Substitutions in a nanobody against an EthD domain-containing protein

The target is an EthD domain-containing protein from Candidatus Wildermuthbacteria.

Target sequence, possibly a single domain of the protein: MAGFAVKYKAVDGEYYDKTHLPLAGAQIGKWVKALRVIRGKGDFQQITLVDLKDGVTASEVLESAEMKAVTADMANFTDPQAVEVLRFE

Starting nanobody, numbered sequentially rather than by an antibody scheme: QVQLQESGGGLVQAGGSLRVSCAASGRTVSDYFVAWFRQAPGKEREFLAAMARDGRTYYGDSVRGRFTISRDYAKNSVDLQLDGLRPEDTAVYYCAAVRVDLDVIGGDFFGYWGQGTQVTVSS

Predicted structure:
Amino acid sequence: MAGFAVKYKAVDGEYYDKTHLPLAGAQIGKWVKALRVIRGKGDFQQITLVDLKDGVTASEVLESAEMKAVTADMANFTDPQAVEVLRFE
Amino acid sequence: QVQLQESGGGLVQAGGSLRVSCAASGRTVSDYFVAWFRQAPGKEREFLAAMARDGRTYYGDSVRGRFTISRDYAKNSVDLQLDGLRPEDTAVYYCAAVRVDLDVIGGDFFGYWGQGTQVTVSS
Repeated sequence: MAGFAVKYKAVDGEYYDKTHLPLAGAQIGKWVKALRVIRGKGDFQQITLVDLKDGVTASEVLESAEMKAVTADMANFTDPQAVEVLRFE
Repeated sequence: QVQLQESGGGLVQAGGSLRVSCAASGRTVSDYFVAWFRQAPGKEREFLAAMARDGRTYYGDSVRGRFTISRDYAKNSVDLQLDGLRPEDTAVYYCAAVRVDLDVIGGDFFGYWGQGTQVTVSS
């Protein structure tokens, strides 16, 4: 099952929930089978898990113009340089 | 909770303009992230523009520069100005809203949808 995980060291959770995640839904939601936000304490505050629909690869989503628009919003709620992405196919 | 109604669609010649409106009832529209989409027969629904709760705006790649999203507090609506219309813009235009709560999403990010308004662009 293809997808990706995004790990955030620190997150403005209010902005993420009210703006960023709806923006992601509008831009890349057409490819998404399921999405889960996991928050906790430790070396990082949040992981967002994205499972993609059958036939969709992580590369085609992450390299898309839609995903560029989503990534450009990251500076509004986190340090984009500290964001880590894990792909799985 | 919130109910959305699109209006302003119709028939227009290529190069023309229309303004479509997404009026909310039951709730204040500025409490929601509101997005406009369109869907032509046989095609997937396409993201056009969005208005965040704080007033930030976002545009899909295909309509950048031609469409303008705005919020009208007096009408309690989120409007989309459609300029430079082409026959390829012919579709049903939908608005949708999200307010919440995002732990698990089964692929449907928008919980509230309008019925749609038809825009037809003739050559």

Every structure and outcome here is a prediction, and none rests on measurement.

1. Problem: With the starting nanobody as the parent, what do F33Y in CDR1 and F109L in CDR3 do? Solution: The mutant ranks far lower and is dropped. In the parent, F33 lies against target P22 and L23, while F109 covers target G25, G29, V32 and L35. The mutant cannot be placed reliably, so its contacts are unknown. A hydroxyl may be unwelcome on the first nonpolar patch, or leucine may cover too little of the second.

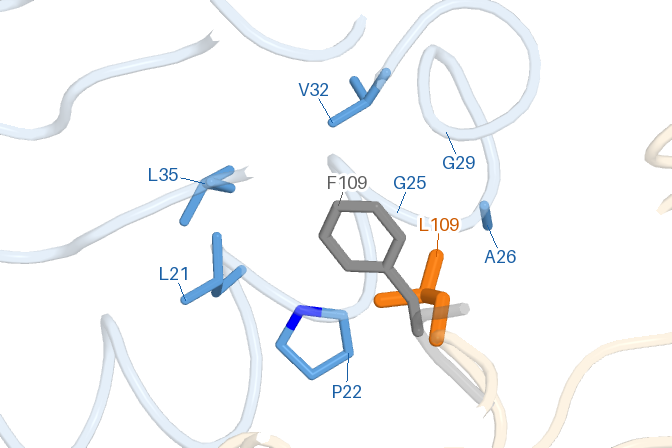
Binder F109L overlaid on the parent's pose by target L21, P22, G25, A26, G29, V32 and L35, with the old side chain gray, the new one orange and target residues blue. Dashes in these pictures mark polar contacts in a single prediction; the text follows the consensus of the predictions, so the two can differ.

2. Problem: How does the parent respond to V98L and G107L, both in CDR3? Solution: Computed binding goes down sharply, and the parent stays. Its V98 touches target P22, and its G107 forms a backbone hydrogen bond with target K33. No dependable complex emerges for the mutant. Both substitutions add bulk, and replacing glycine also restricts the backbone, so crowding or a changed loop shape is plausible.

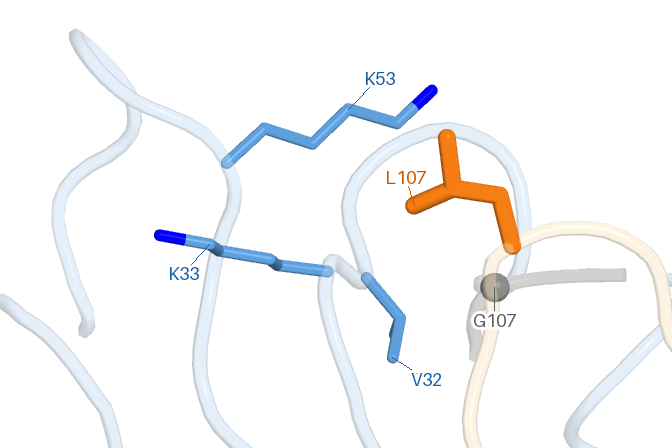
Binder G107L with target V32, K33 and K53.

3. Problem: What follows from Y59P in CDR2 and L102I in CDR3? Solution: Predicted affinity is much lower, so neither is kept. Binder Y59 only grazes target Q27, and L102 lightly brushes target D17, L21, L35 and V37. Neither replacement holds a consistent contact, although binder F109 gains one with target L21. These small changes hardly explain the drop; proline or the β-branched isoleucine may disturb the local backbone.

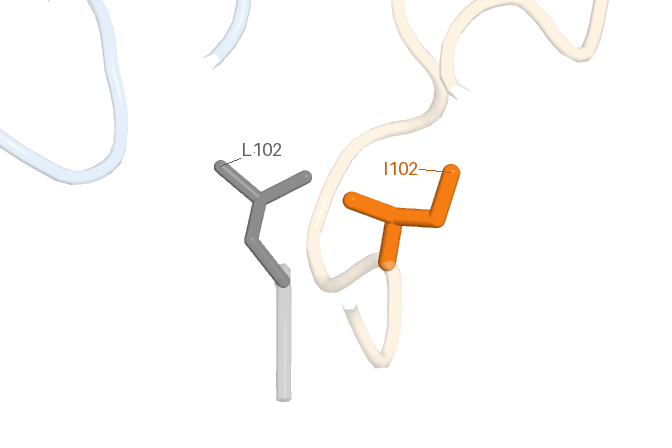
Binder L102I, with the parent overlaid on the mutant's pose and no target residue near enough to draw.

4. Problem: How do F33M in CDR1 and V98L in CDR3 fare together? Solution: The calculation strongly disfavors them, leaving the parent in place. Both original side chains meet target P22, and F33 also reaches target L23. The mutant's position on the target is uncertain. A flexible methionine and a larger leucine may fit this helical surface less closely than the ring and valine do.

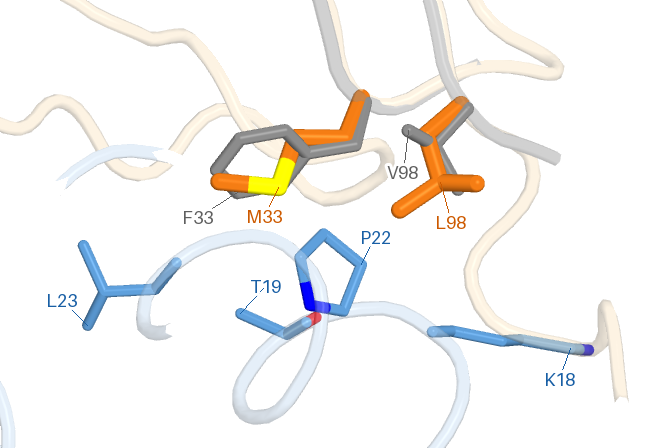
Binder F33M and V98L overlaid on the parent's pose, with target K18, T19, P22 and L23.

5. Problem: What happens when F33Y is paired with Y58D in CDR2? Solution: The pair is predicted to destabilize the complex greatly and is discarded. Parent Y58 hydrogen-bonds to target Y15 and D73 and rests against T19 and L23, beside the patch under binder F33. The mutant has no reliable binding arrangement. Aspartate lacks tyrosine's reach and could repel target D73, but F33Y may contribute too.

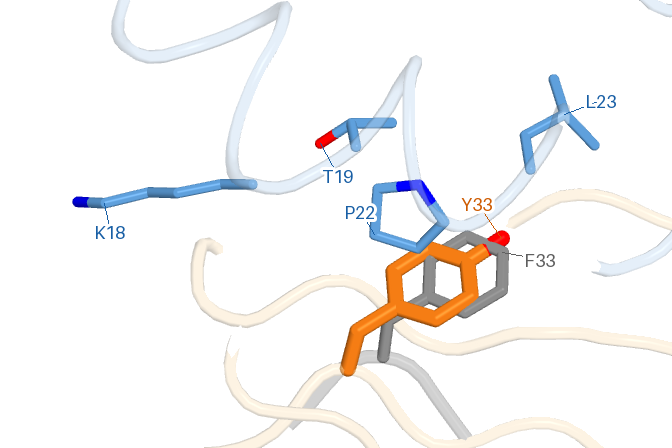
Binder F33Y with target K18, T19, P22 and L23.

6. Problem: What is the effect of the CDR3 substitutions D103R and G107T? Solution: This mutant ranks lower, and the parent is retained. Binder D103 skims target L35, R36 and V37, whereas R103 settles against V37 and bonds to its backbone, but also brings a positive charge near target R39. Binder T107 touches target K33 without the backbone hydrogen bond that glycine makes. Repulsion and the lost bond may outweigh the gain.

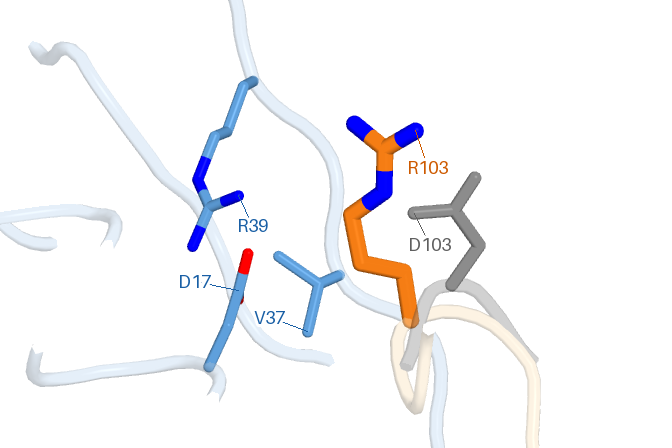
Binder D103R with target D17, V37 and R39.

7. Problem: Where do Y59W in CDR2 and F109R in CDR3 leave the design? Solution: Its predicted affinity is far lower, so both are set aside. Parent Y59 has only a glancing contact with target Q27, but F109 occupies the uncharged patch of target G25, G29, V32 and L35. The mutant's contacts cannot be assigned. Burying arginine's charge there would probably be costly, though the bulky tryptophan is not ruled out.

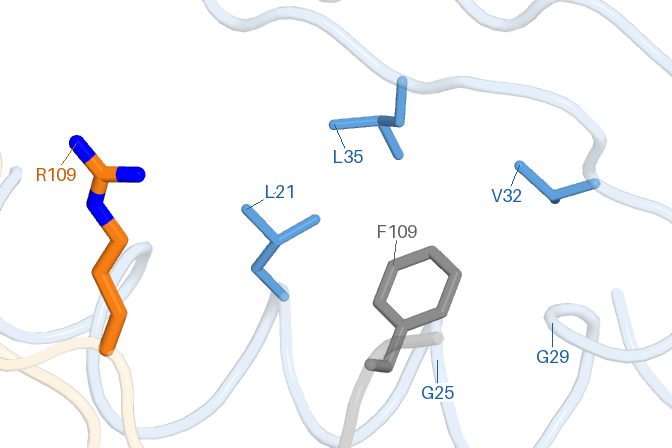
Binder F109R overlaid on the parent's pose, with target L21, G25, G29, V32 and L35.

8. Problem: What do R56K in CDR2 and D101T in CDR3 do? Solution: Computed binding goes up, and this mutant becomes the parent. Binder D101 has no lasting contact, whereas T101 forms a backbone hydrogen bond with target D17 and nestles against L21 and P22. Removing a negative charge near D17 may let the loop approach. Binder K56 only brushes target Y15 and N76, where R56 rested on Y15. Elsewhere, binder F33 gains contact with target T19, binder V100 meets target D17, and binder D103 bonds to the target V37 backbone, while binder Y58 loses its bond to target D73. Neither substitution is tested alone, so the gain belongs to the pair.

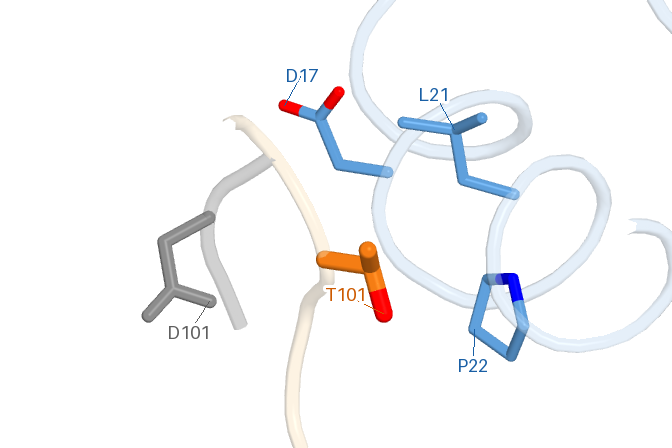
Binder D101T, with the earlier binder overlaid on the mutant's pose, beside target D17, L21 and P22.

9. Problem: How does this parent respond to F33V in CDR1 and D103E in CDR3? Solution: The mutant is heavily disfavored by the calculation and goes no further. Parent F33 spans target T19, P22 and L23, while D103 lies against target R36 and bonds to the V37 backbone. No trustworthy placement is found after the change. Valine may be too short for its patch, and glutamate may carry the same charge too far out.

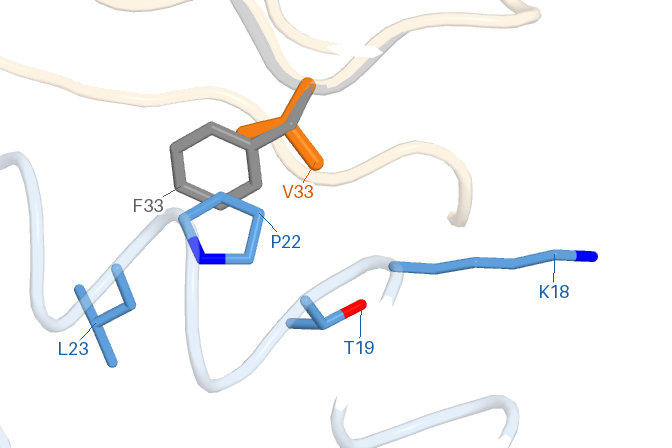
Binder F33V overlaid on the parent's pose, with target K18, T19, P22 and L23.

10. Problem: What follows from R53T in CDR2 and T101R in CDR3? Solution: Predicted affinity is higher, and both pass into a new parent. Binder R53 sits against the similarly charged target K18, while T53 makes no regular contact, which plausibly relieves repulsion. Binder R101 only grazes target L21, giving up threonine's backbone bond and close packing. Binder G107 gains a backbone bond with target V32, and F109 reaches target L21. Meanwhile binder V100 loses target K18, and D103 loses its packing with target R36 and its bond to V37. The loop appears to resettle, but the contacts do not show which substitution matters more.

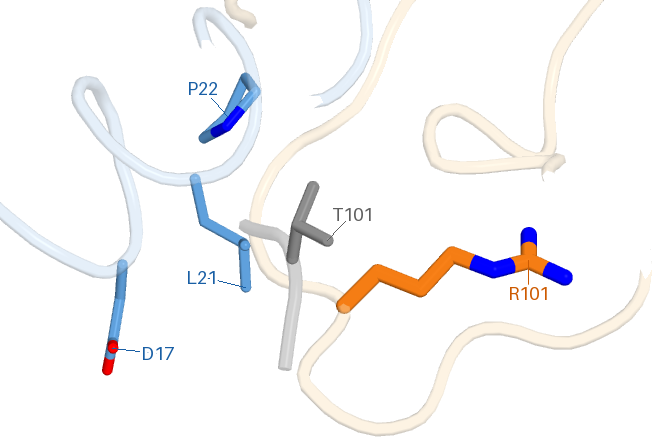
Binder T101R with target D17, L21 and P22.

11. Problem: How do V29S in CDR1 and L102P in CDR3 fare? Solution: They rank far below the parent, which stands. Binder position 29 has no consistent target contact with either residue. Parent L102 touches target D17 and V37 and shares a backbone hydrogen bond with V37, whereas P102 merely skims that area. Backbone bonds from binder G106 and G107 to target K33 and V32 also disappear, although V100 regains target K18. Proline has no amide hydrogen and restricts the backbone, so it probably disrupts pairing along the target strand.

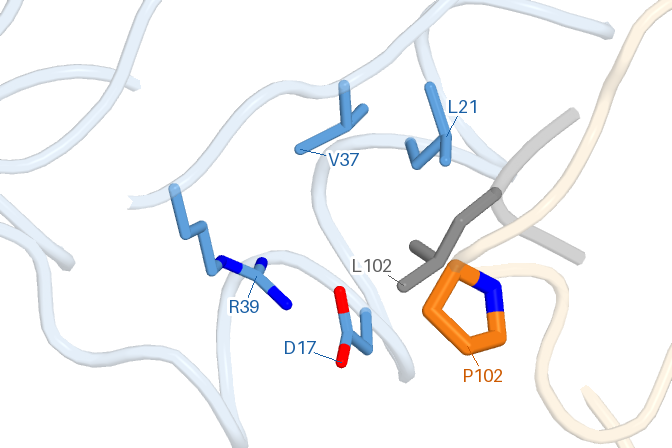
Binder L102P with target D17, L21, V37 and R39.

12. Problem: What happens with F33M in CDR1 and V100I in CDR3? Solution: Computed binding falls steeply, and neither is carried forward. Parent F33 covers target T19, P22 and L23, and V100 touches target D17; the mutant cannot be positioned with confidence. F33M now accompanies a large drop with different partners, which suggests that methionine cannot stand in for the flat ring, without proving it.

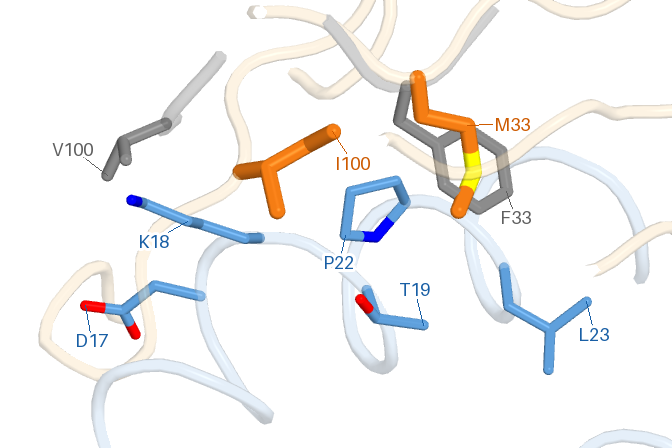
Binder F33M and V100I overlaid on the parent's pose, with target D17, K18, T19, P22 and L23.

13. Problem: What is the effect of Y59V in CDR2 with F109L in CDR3? Solution: A large destabilization is predicted, so the parent is unchanged. Binder F109 reaches target L21, G25, G29, V32 and L35, but L109 meets only P22 and G25. Binder V59 loses tyrosine's faint touch on target Q27, and V100 leaves target D17. Binder Y58 regains hydrogen bonds to target Y15 and D73, yet these do not compensate. The likeliest reading is that leucine cannot bridge the target's helix and strand as phenylalanine does.

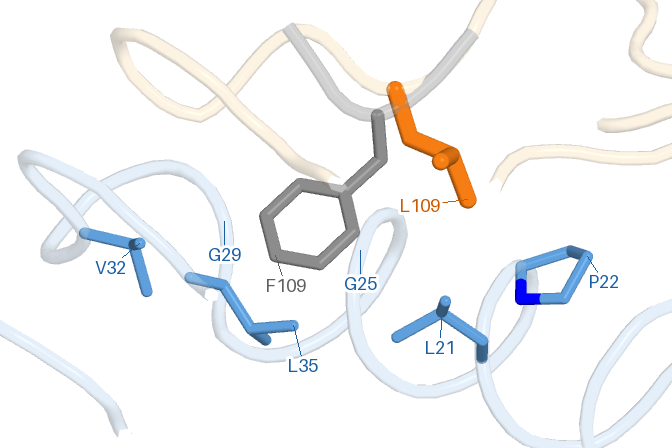
Binder F109L with target L21, P22, G25, G29, V32 and L35.

14. Problem: What do F33W in CDR1 and I105W in CDR3 do? Solution: The mutant ranks much lower and is dropped. Parent F33 lies across target T19, P22 and L23, whereas I105 hardly reaches target K33. The new complex is too uncertain to read. Tryptophan keeps position 33 aromatic but may be too large there, and the added bulk at 105 could also distort CDR3.

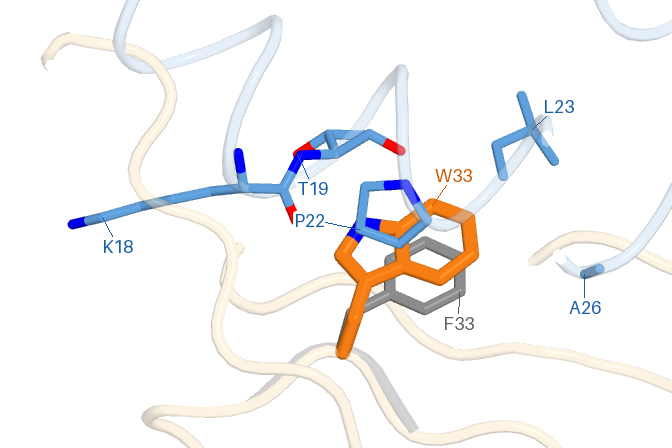
Binder F33W overlaid on the parent's pose, with target K18, T19, P22, L23 and A26.

15. Problem: How does the parent respond to T53R and Y58E, both in CDR2? Solution: Predicted affinity is far lower, and neither is adopted. Parent T53 has no settled contact, and Y58 leans on target L23. The mutant yields no reliable placement. Restoring arginine may revive repulsion with target K18, but earlier parents form a defined complex with R53. That casts suspicion on glutamate, which replaces a ring with a charge beside a nonpolar residue.

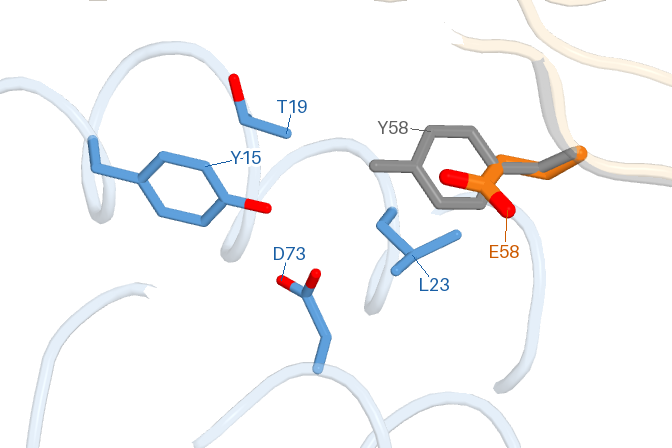
Binder Y58E overlaid on the parent's pose, with target Y15, T19, L23 and D73.

16. Problem: What follows from F33L in CDR1 and G106Y in CDR3? Solution: The calculation strongly disfavors the pair, and the parent remains. Its F33 rests on target T19, P22 and L23, and its G106 makes a backbone hydrogen bond with target K33. Where the mutant sits is unresolved. Leucine is nonpolar but lacks a flat face, and tyrosine may prevent a backbone shape that glycine allows.

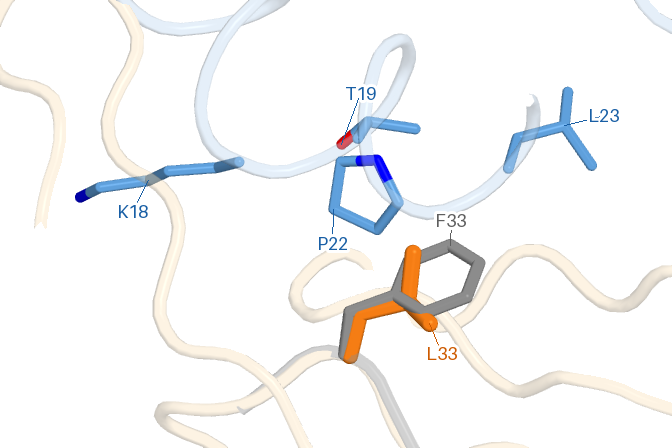
Binder F33L overlaid on the parent's pose, with target K18, T19, P22 and L23.

17. Problem: How do the CDR3 substitutions V100G and D103R fare? Solution: Computed binding goes down by a wide margin, so both are discarded. Binder V100 sits against target D17, which G100 scarcely reaches. Binder D103 skims target L35, R36 and V37, and R103 brushes only R36. Binder Y58 gains a hydrogen bond to target Y15 and contact with T19, and G107 gains a backbone bond to target K33, so contacts alone explain little. A floppier loop, or a positive charge beside the target's basic strand, may be responsible.

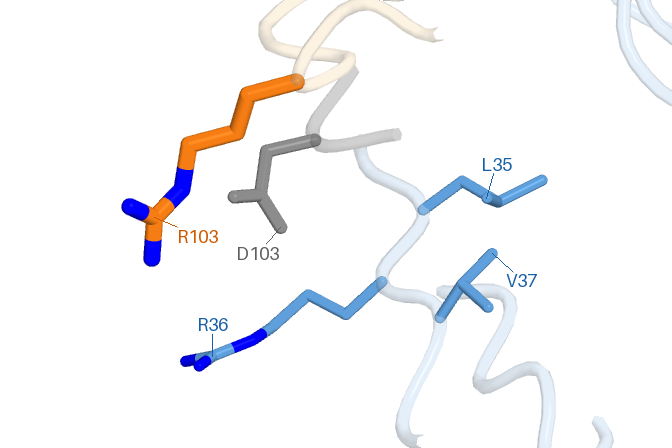
Binder D103R with target L35, R36 and V37.

18. Problem: What happens with A52L in CDR2 and F109W in CDR3? Solution: They are predicted to destabilize the complex severely and are not kept. Parent A52 just reaches target T19, while F109 fits among target L21, G25, G29, V32 and L35. No clear binding geometry emerges for the mutant. Both side chains grow, so either could overfill its space and push the surfaces apart.

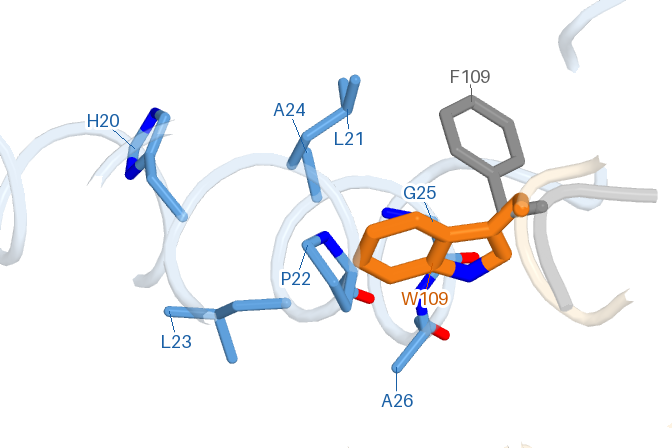
Binder F109W overlaid on the parent's pose, with target H20, L21, P22, L23, A24, G25 and A26.

19. Problem: What is the effect of F33S in CDR1 with A52G in CDR2? Solution: This mutant ranks far lower, and the parent is kept. Its F33 covers target T19, P22 and L23, with binder A52 at the edge of T19. The mutant cannot be placed dependably. Small, polar serine would probably leave this patch uncovered, and glycine may loosen CDR2.

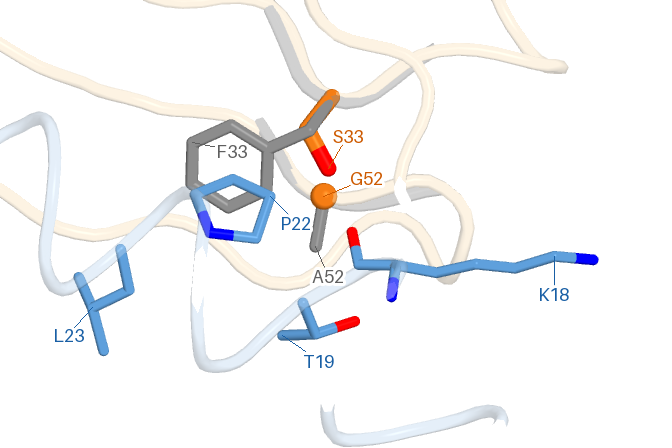
Binder F33S and A52G overlaid on the parent's pose, with target K18, T19, P22 and L23.

The best design is mutant 10, which differs from the start by R53T, R56K and D101R. It ranks far higher than the starting nanobody, and its interface is predicted with confidence.

Final sequence: QVQLQESGGGLVQAGGSLRVSCAASGRTVSDYFVAWFRQAPGKEREFLAAMATDGKTYYGDSVRGRFTISRDYAKNSVDLQLDGLRPEDTAVYYCAAVRVRLDVIGGDFFGYWGQGTQVTVSS

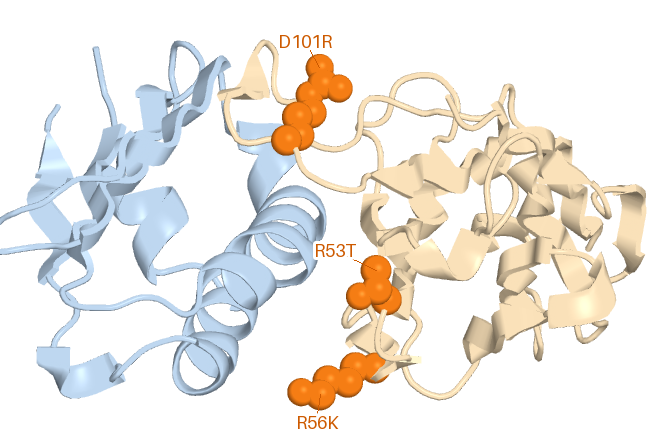
The whole final complex, with the target pale blue, the binder pale orange and the side chains that differ from the start as orange spheres.

The predictions favor a binder that lays aromatic side chains along the target helix. Binder F33 covers target T19, P22 and L23, and binder F109 bridges target L21, G25 and G29 to V32 and L35. Every mutant that replaces either phenylalanine ranks far lower, although each carries a second substitution. Binder Y58 adds a ring on target L23, binder F37, F47 and F110 gather around target A26, and the compact binder V98 and V100 meet target P22 and D17.

They also favor a CDR3 whose backbone pairs with the target strand and its adjoining loop: binder L102, V104, G106 and G107 bond to target V37, L35, K33 and V32, respectively. This points to nonpolar side chains at 102 and 104 and glycine at 106 and 107.

The predicted gains come from paired changes outside these anchors, which leave a neutral residue at binder position 53 near target K18, lysine at 56 and no negative charge at 101 near target D17. With the same caution about pairs, the calculations argue against resizing the rings at 33 and 109 or making them polar, and against an acid at 58, proline at 102, arginine at 103 or bulk in place of the glycines at 106 and 107.